User: What is the target, and where does the binder sit?

Reply: It is a SUKH-4 immunity protein from Actinomadura, possibly just one domain. The site includes an acidic helix, a largely nonpolar loop and neighbouring loops.

User: Here is the target: MRERLTRRQLIDVFGEDNVVRGTPAGITHPFTRRFLAEVGVPVTGRAEFVQFAEGFPDELTPLTEPVPPALADAWYIGDAFGAVFVTIALDGETGTVHAVPEGHEEPYLMNTDIESLVFFLTTLERRHEQFSAELVEDGEAFAEAARTIEREWRAHDPAPFAVPEGEVMRVWPNLLDDIECGTIG

And the starting 88-residue minibinder: MTIREKMRDVIGSSDDEDFIGSAYLFLINYWYYDDRKKRKAALRKARAAFLKGKLKEGALAFVEQLSDDFLEKHYDIVKKMREAYAAR

Backbone model:
């Protein structure tokens, strides 16, 4: 069974002033409500691959029209930057986190839930110095960082990686390729 | 302006290396989305350009390799990225 990220763990990585909690009315999924209320999400990080929407998690923002039918119950909660540029949507009923690519691809599952997303961000923050393009000069070190992060992520939430070979480029697998090549950081 | 000139301009007129790097990586990843080996080779070339202080030059040279159809499909996304970085 995967161990769930705790508030203590999140605060230890990001600092208490950089973790926010809330209980927005539009989220009915019980685990998601409890996680947002008791653990929270980071406001900022050194990597800054994900930027949560202003006001989240106290406020929910509608997705920009046209809204894909599969995301009828979902809310805009932020953006992912870097190698890919996607809108991040949180389904208020199922608690699933989806990536919404701009004008190119269908929406896809990004993370099983908000806890998984925050866990992935926590990994990046803790290990930033292992893949910082300005701090690491050894190509083998980049490859090792990518492998280590992938193992940690897959052990926690394998769903982002359950994509058939040759399929659509996805946020987390692509970020791992960028880390491996020393282009992030 | 042609789409190629627009893409050159949105990248070339920026002094924000974070934006330029993100746009460069985005274009590499989407151009080679089904060729992982070529994608990684291009990513390593982008890192080499970064270390030499030639990130913008590398990004603009990569744009010249891209088809007009690809540029048409992805220009609006790159422009939105620029706006997002400018709003930080």
């Amino acid at each position: 069974m995967r161990e769930r990220l705790t508030r203590r763990q999140l605060i230890d990585v990001f600092g208490e002033d950089n973790v926010v909690r809330g209980t927005p009315a539009g989220i009915t999924h019980p685990f998601t409500r409890r996680f947002l209320a008791e653990v929270g999400v980071p406001v900022t990080g050194r990597a800054e691959f994900v930027q949560f929407a202003e006001g989240f998690p106290d406020e929910l923002t509608p997705l920009t029209e046209p809204v894909p039918p599969a995301l009828a119950d979902a809310w805009y909660i932020g953006d992912a930057f870097g190698a890919v540029f996607v809108t991040i949507a949180l389904d208020g009923e199922t608690g699933t986190v989806h990536a919404v690519p701009e004008g190119h691809e269908e929406p896809y599952l990004m993370n099983t839930d908000i806890e998984s997303l925050v866990f992935f961000l926590t990994t990046l923050e803790r290990r930033h110095e292992q893949f910082s393009a300005e701090l690491v000069e050894d190509g083998e070190a980049f490859a090792e960082a990518a492998r280590t992060i992938e193992r940690e992520w897959r052990a926690h939430d394998p769903a982002p990686f359950a994509v058939p070979e040759g399929e659509v480029m996805r946020v987390w697998p692509n970020l791992l390729d960028d880390i491996e090549c020393g282009t992030i950081g | 302006m042609t789409i190629r000139e627009k893409m050159r301009d949105v990248i070339g007129s920026s002094d924000d290396e974070d934006f330029i790097g993100s746009a460069y990586l985005f274009l590499i990843n989407y151009w080679y989305y089904d060729d992982r080996k070529k994608r990684k080779a291009a990513l390593r070339k982008a890192r080499a350009a970064f270390l030499k202080g030639k990130l913008k030059e590398g990004a603009l040279a990569f744009v010249e390799q891209l088809s007009d159809d690809f540029l048409e499909k992805h220009y609006d996304i790159v422009k939105k990225m620029r706006e997002a970085y400018a709003a930080r």

How do they meet?

Reply: The binder's helix 3 faces the target's Asp177, Asp178, Glu180 and Cys181, while helices 2 and 5 flank the target's Phe81–Phe85 loop. All structures and binding changes here are computed predictions, not observations. Each trial substitutes binder residues in the parent, the best design so far.

User: Does Asn29Arg, in helix 2, compromise recognition of the target?

Reply: No, predicted recognition is unaffected, so the parent stays. Asparagine touches the target's Met169 and hydrogen-bonds to Asn174. Arginine does both and also reaches Ala83 and Asp178, but the binder's Arg39 loses its salt bridge to Asp177, perhaps cancelling the gain.

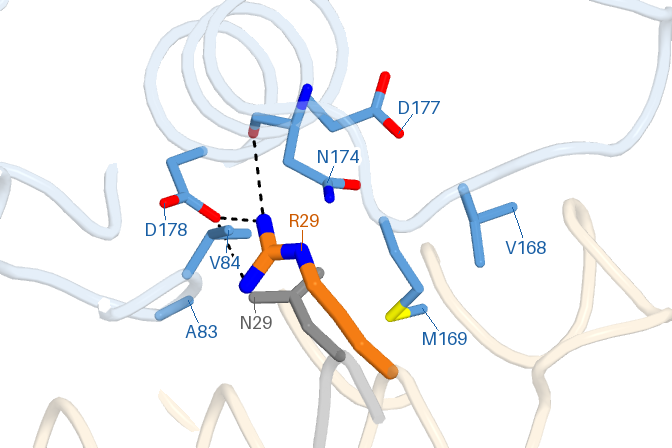
Asn29Arg near the target's Met169, Asn174 and Asp178, with the old side chain gray, the new one orange and target residues blue. The close-ups each come from a single predicted structure, whose polar contacts are dashed; the discussion ignores those that don't recur across predictions.

User: Would you expect Phe26Glu, also in helix 2, to destabilise the complex?

Reply: Yes, it is likely destabilised greatly. Phenylalanine only grazes the target's Gly82, Ala83 and Phe85, yet the variant has no reliable bound arrangement. A charge may suit this nonpolar loop poorly, or the ring may support the binder's fold.

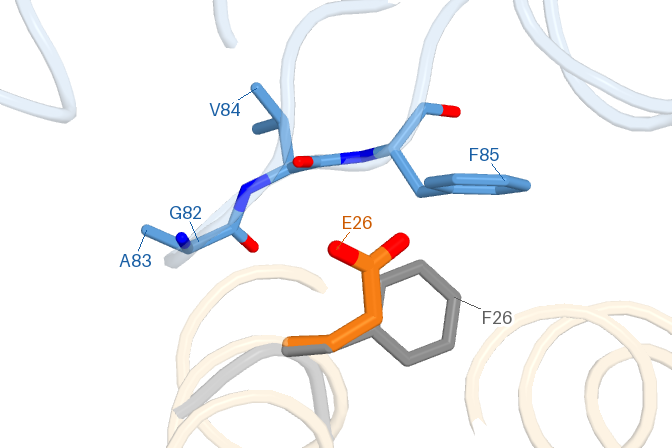
Phe26Glu laid onto the parent's pose, beside the target's Gly82, Ala83 and Phe85.

User: How's binding affected by Arg36Leu, in helix 3?

Reply: It isn't, really, in the prediction, and the parent stays. Arginine forms a salt bridge with the target's Asp177, which leucine merely brushes. That bridge seems dispensable, perhaps because other basic binder residues lie nearby.

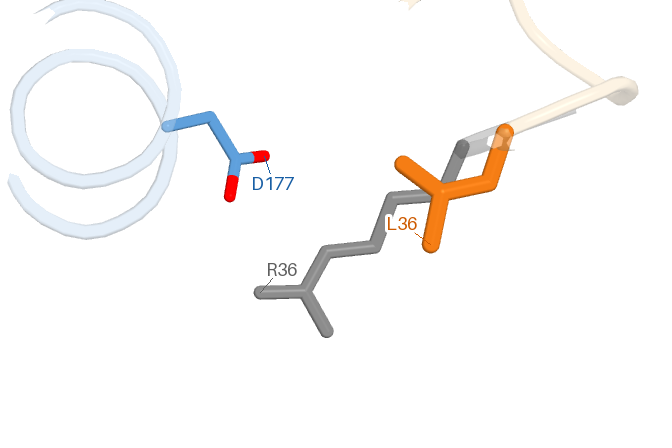
Arg36Leu beside the target's Asp177.

User: Claim: a variant with Arg39His, Phe50Leu and Lys80Gly binds about as well as the parent. True or false?

Reply: False; predicted binding is far worse, with no dependable placement on the target. In the parent, Arg39 pairs with the target's Asp177, Phe50 skims Ala133, and Lys80 touches Phe85 and pairs with Glu102. Lost charges could matter, as could glycine loosening helix 5, but the effects cannot be separated.

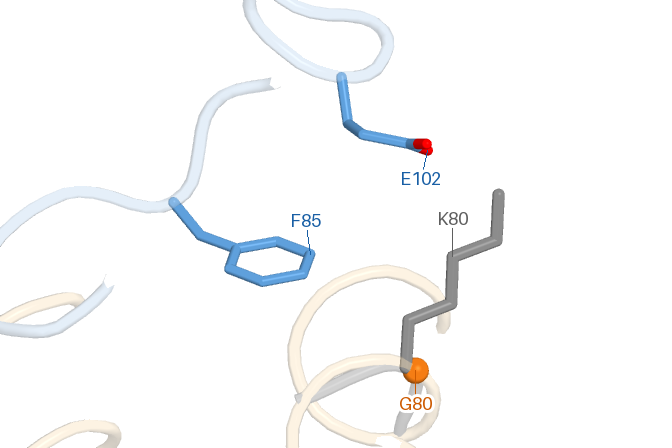
Lys80Gly laid onto the parent's pose, near the target's Phe85 and Glu102.

User: What's your best estimate: does Lys40Arg, in helix 3, strengthen, weaken or preserve binding?

Reply: Preserves it, by this estimate, so the parent stays. Both side chains form salt bridges with the target's Asp177 and Glu180 and lie against Cys181. Either positive residue appears to serve, even though the binder's Arg44 loses its bridge to Glu180.

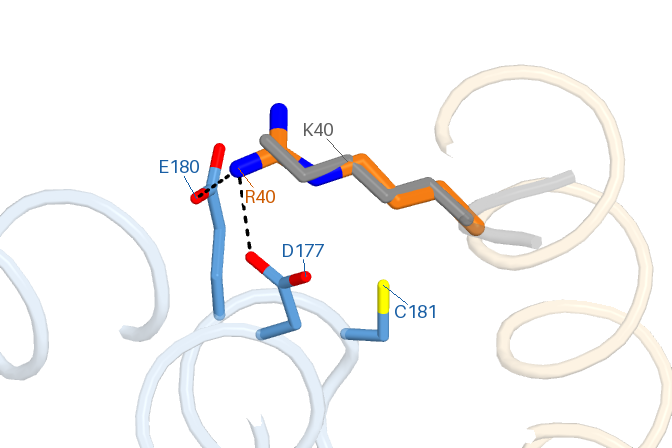
Lys40Arg with the target's Asp177, Glu180 and Cys181.

User: Does Tyr33Lys, in the loop after helix 2, compromise recognition?

Reply: No, predicted recognition improves greatly, and this becomes the parent. Tyrosine has no consistent contact, whereas lysine rests against the target's Met169, and the binder's Phe26 settles against Ala83. A positive charge may suit this acidic target, though such modest contacts don't fully explain the gain.

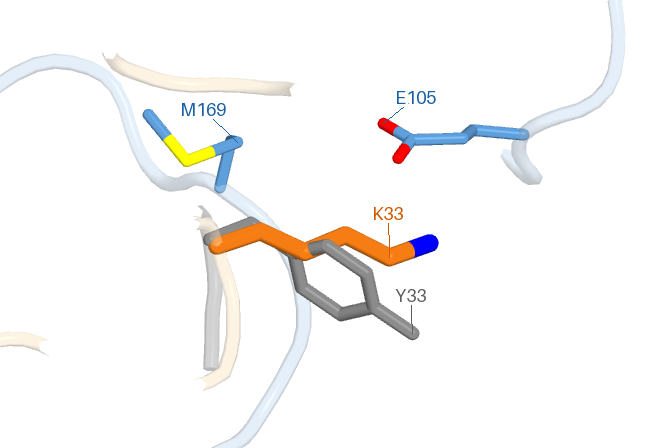
Tyr33Lys near the target's Glu105 and Met169.

User: Would you expect Tyr30Arg, in helix 2, to destabilise the complex?

Reply: No, stability likely stays the same, as does the parent. Tyrosine's contact with the target's Met169 gives way to a salt bridge with Glu105, apparently an even trade. The binder's Lys33 also leaves Met169, and its Asp18 nears the target's like-charged Glu48.

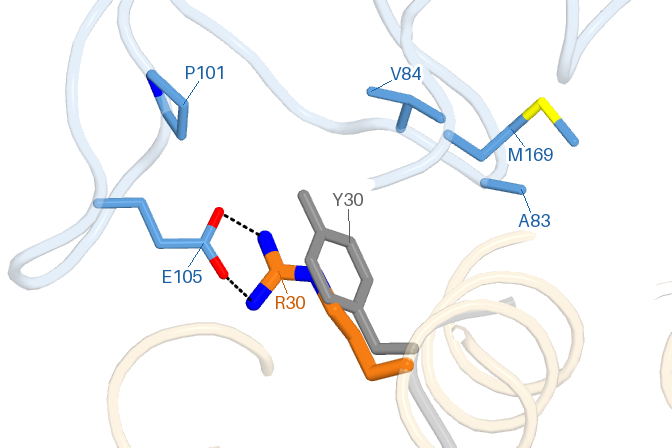
Tyr30Arg near the target's Glu105 and Met169.

User: How's binding affected by Leu43Lys, in helix 3?

Reply: Positively, by the prediction, and this is the new parent. Leucine simply lies against the target's Cys181. Lysine keeps that contact, hydrogen-bonds to Asn174 and forms a salt bridge with Asp178. Its hydrocarbon stem probably stands in for leucine while its charged tip satisfies the polar neighbours.

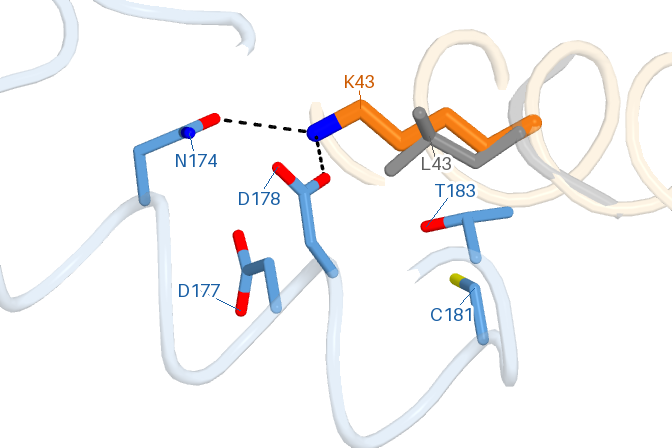
Leu43Lys with the target's Asn174, Asp178 and Cys181.

User: Claim: Arg88Tyr, at the binder's C-terminus, leaves binding about equal. True or false?

Reply: False; the variant is predicted to bind worse. Arginine touches the target's Phe81 and holds Glu48 through a salt bridge and a backbone hydrogen bond. Tyrosine instead leans on Gln51 and hydrogen-bonds to it, while the binder's Tyr30 loses the target's Glu105. This rearrangement appears to be a poor exchange.

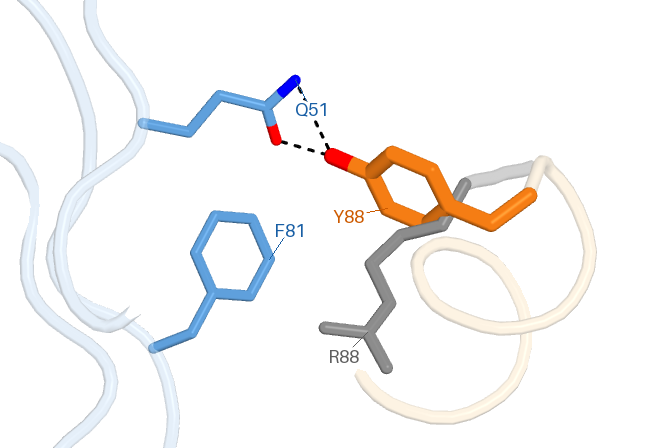
Arg88Tyr near the target's Gln51 and Phe81, with the parent laid onto the new pose.

User: Do Leu25Met, Arg39His and Tyr85Ser together strengthen, weaken or preserve binding?

Reply: They weaken it greatly, by this estimate. At 25, methionine keeps leucine's contact with the target's Thr183 but loses Ala83. His39 meets Val168 and hydrogen-bonds to Asp177, which arginine only skims in this parent. Ser85 loses tyrosine's contact with Phe81 and hydrogen bond to the Gly82 backbone. A looser hold on the nonpolar loop may be responsible, but no single substitution can be blamed.

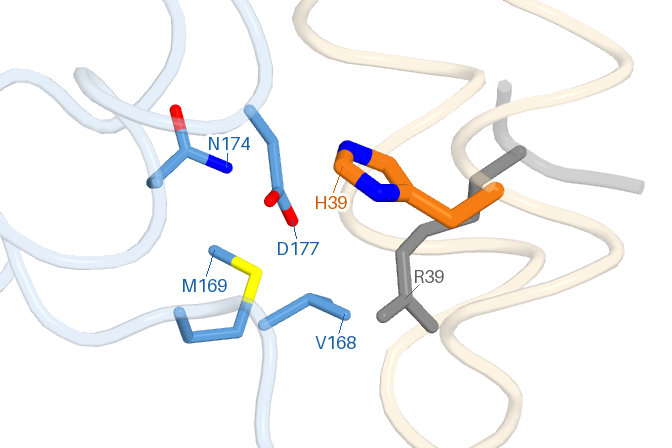
Arg39His near the target's Val168 and Asp177.

User: Does Arg44Ser, in helix 3, compromise recognition?

Reply: Yes, predicted recognition is compromised. Arginine pairs with the target's Glu180 and lies along Cys181, while the short serine holds neither. The binder's Lys40 and Lys43 gain bridges to Asp177, seemingly without compensating. Earlier trials lose the Glu180 bridge at no cost, so reach and surface contact may matter alongside charge.

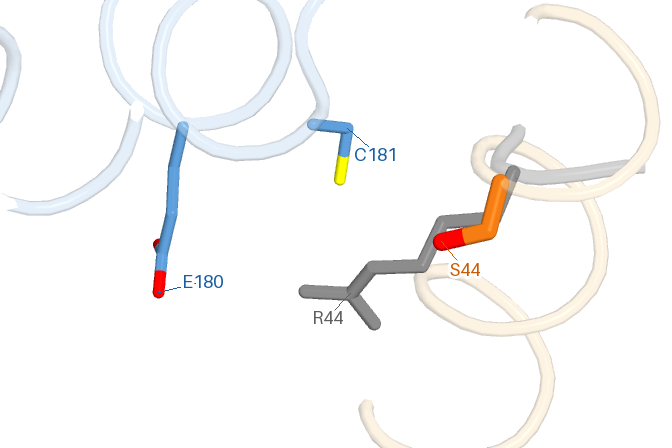
Arg44Ser beside the target's Glu180 and Cys181.

User: Would you expect Arg44Ile, Lys80Glu and Arg88Tyr together to destabilise the complex?

Reply: Yes, it is likely destabilised severely. Ile44 keeps the target's Cys181 but loses Glu180, Glu80 gives up lysine's salt bridge with Glu102, and Tyr88 finds no lasting partner. Removing positive charges and adding a negative one plausibly suits this acidic surface badly. Arg88Tyr is unfavorable alone, but the others' shares are unknown.

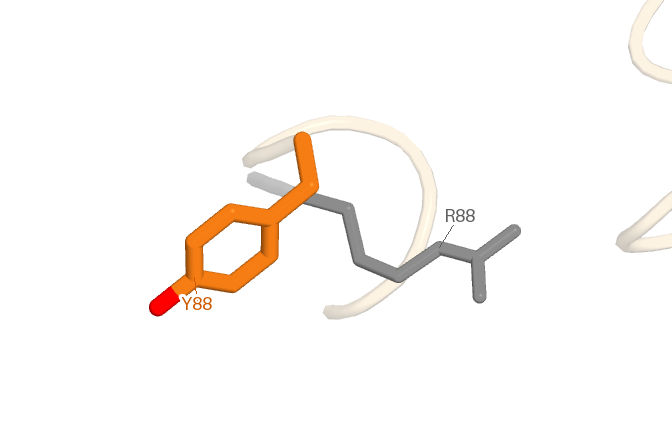
Arg88Tyr with the parent laid onto the new pose and no target residue close enough to draw.

User: How's binding affected by Arg47Lys, Tyr85Glu and Arg88Gln together?

Reply: It isn't, really, as modelled, and the parent stays. Lys47 keeps arginine's backbone hydrogen bond to the target's Gly182 but loses Leu135 and Phe142. Glu85 and Gln88 drop their predecessors' contacts with Phe81, Gly82 and Glu48. New contacts may compensate: the binder's Phe26 meets Phe85, Tyr30 bonds to the Val84 backbone, and Lys33 pairs with Glu105. So neither Tyr85 nor Arg88 seems indispensable.

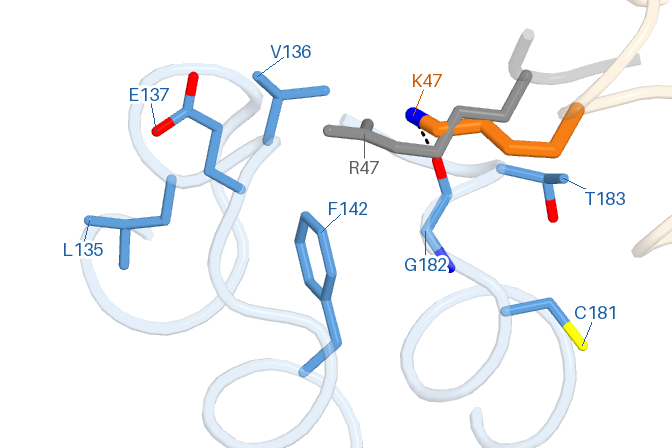
Arg47Lys near the target's Leu135, Phe142 and Gly182.

User: Claim: a variant with Asn29Arg, Arg36Glu and Phe50Arg binds about as well as the parent. True or false?

Reply: False; it is predicted to bind better and becomes the parent. Asn29 hydrogen-bonds to the target's Ala83 backbone and Asn174, whereas Arg29 lies against Val84, Val168 and Asn174 and bonds to the Met169 backbone. Glu36 gives up the Asp177 bridge, and position 50 has no stable contact either way. The binder's Tyr30 and Lys33 also reach Val168, and Lys33 bonds to the Gly166 backbone. Engaging that loop may explain the gain, but Asn29Arg alone is neutral in the starting design, so credit belongs to the combination.

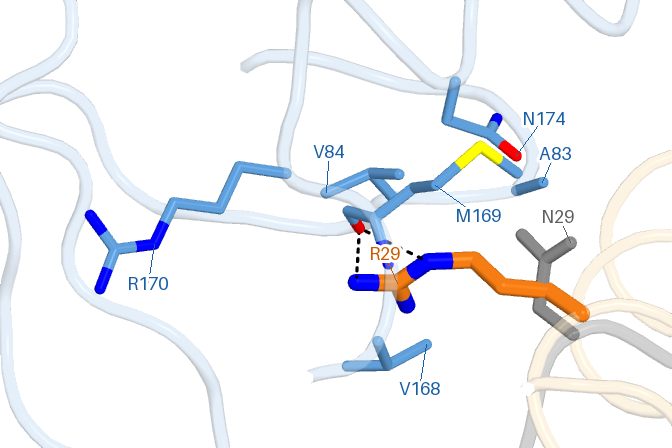
Asn29Arg with the target's Val84, Val168, Met169 and Asn174.

User: Do Ser22Gly, Arg39Phe and Arg44Leu together strengthen, weaken or preserve binding?

Reply: They weaken it greatly, by this estimate. In the parent, Ser22 touches the target's Gly82, Arg39 touches Met169 and pairs with Asp177, and Arg44 touches Cys181 and pairs with Glu180. The replacements make only glancing contacts, and the binder's Arg29 loses Val84 and Met169. Nonpolar side chains probably serve the acidic helix poorly, though glycine in helix 2 could contribute.

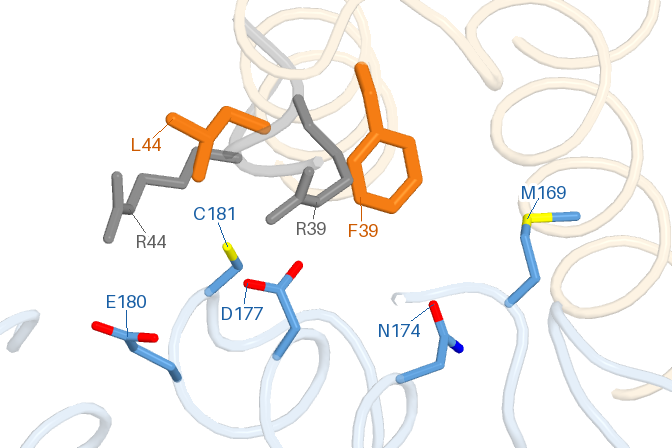
Arg39Phe and Arg44Leu near the target's Met169, Asp177, Glu180 and Cys181.

User: Does Lys43Arg, in helix 3, compromise recognition?

Reply: Yes, predicted recognition is badly compromised. Like lysine, arginine hydrogen-bonds to the target's Asn174, pairs with Asp177 and Asp178, and touches Cys181. The binder's Arg44 loses its Glu180 bridge, but that is tolerated elsewhere, so the contacts don't explain the drop. Arginine's bulkier tip may fit less well.

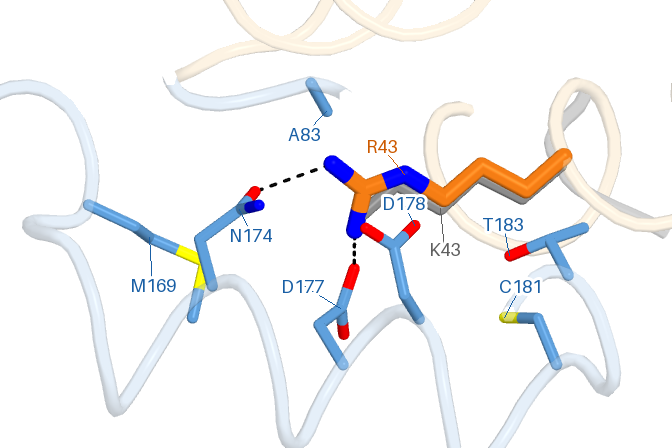
Lys43Arg with the target's Asn174, Asp177, Asp178 and Cys181.

User: Which design is best overall?

Reply: The one carrying Asn29Arg, Tyr33Lys, Arg36Glu, Leu43Lys and Phe50Arg, predicted to bind far better than the start: MTIREKMRDVIGSSDDEDFIGSAYLFLIRYWYKDDEKKRKAAKRKARAARLKGKLKEGALAFVEQLSDDFLEKHYDIVKKMREAYAAR

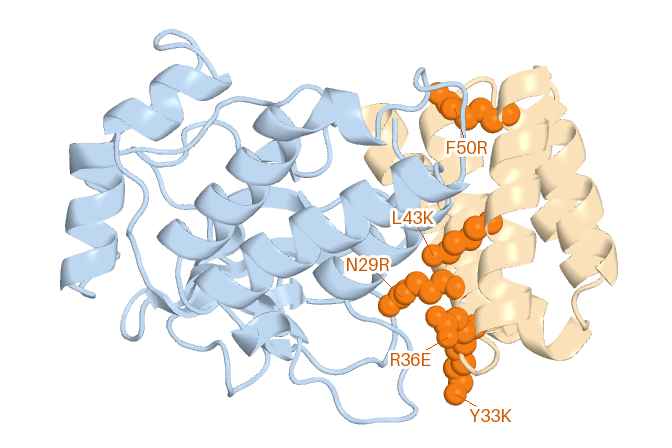
The final complex, target pale blue and binder pale orange, with side chains that differ from the start as orange spheres.

User: What does this target want from a binder?

Reply: The predictions favor long, positive side chains on helix 3, facing the target's Asp177, Asp178 and Glu180 and lying along Cys181. That means lysine specifically at binder position 43, arginine at 44, and either at 40. Arg39 and Lys80 are worth keeping, although they change only in combinations, while position 36 needs no positive charge.

They also favor Phe26 beside the target's nonpolar loop and lysine at 33, which joins Arg29 and Tyr30 around the target's Val168. Arg47, Tyr85 and Arg88 add contacts but appear replaceable, at least together.

They disfavor glutamate at 26, arginine at 43, serine at 44, tyrosine at 88, and combinations that strip several positive charges from the interface.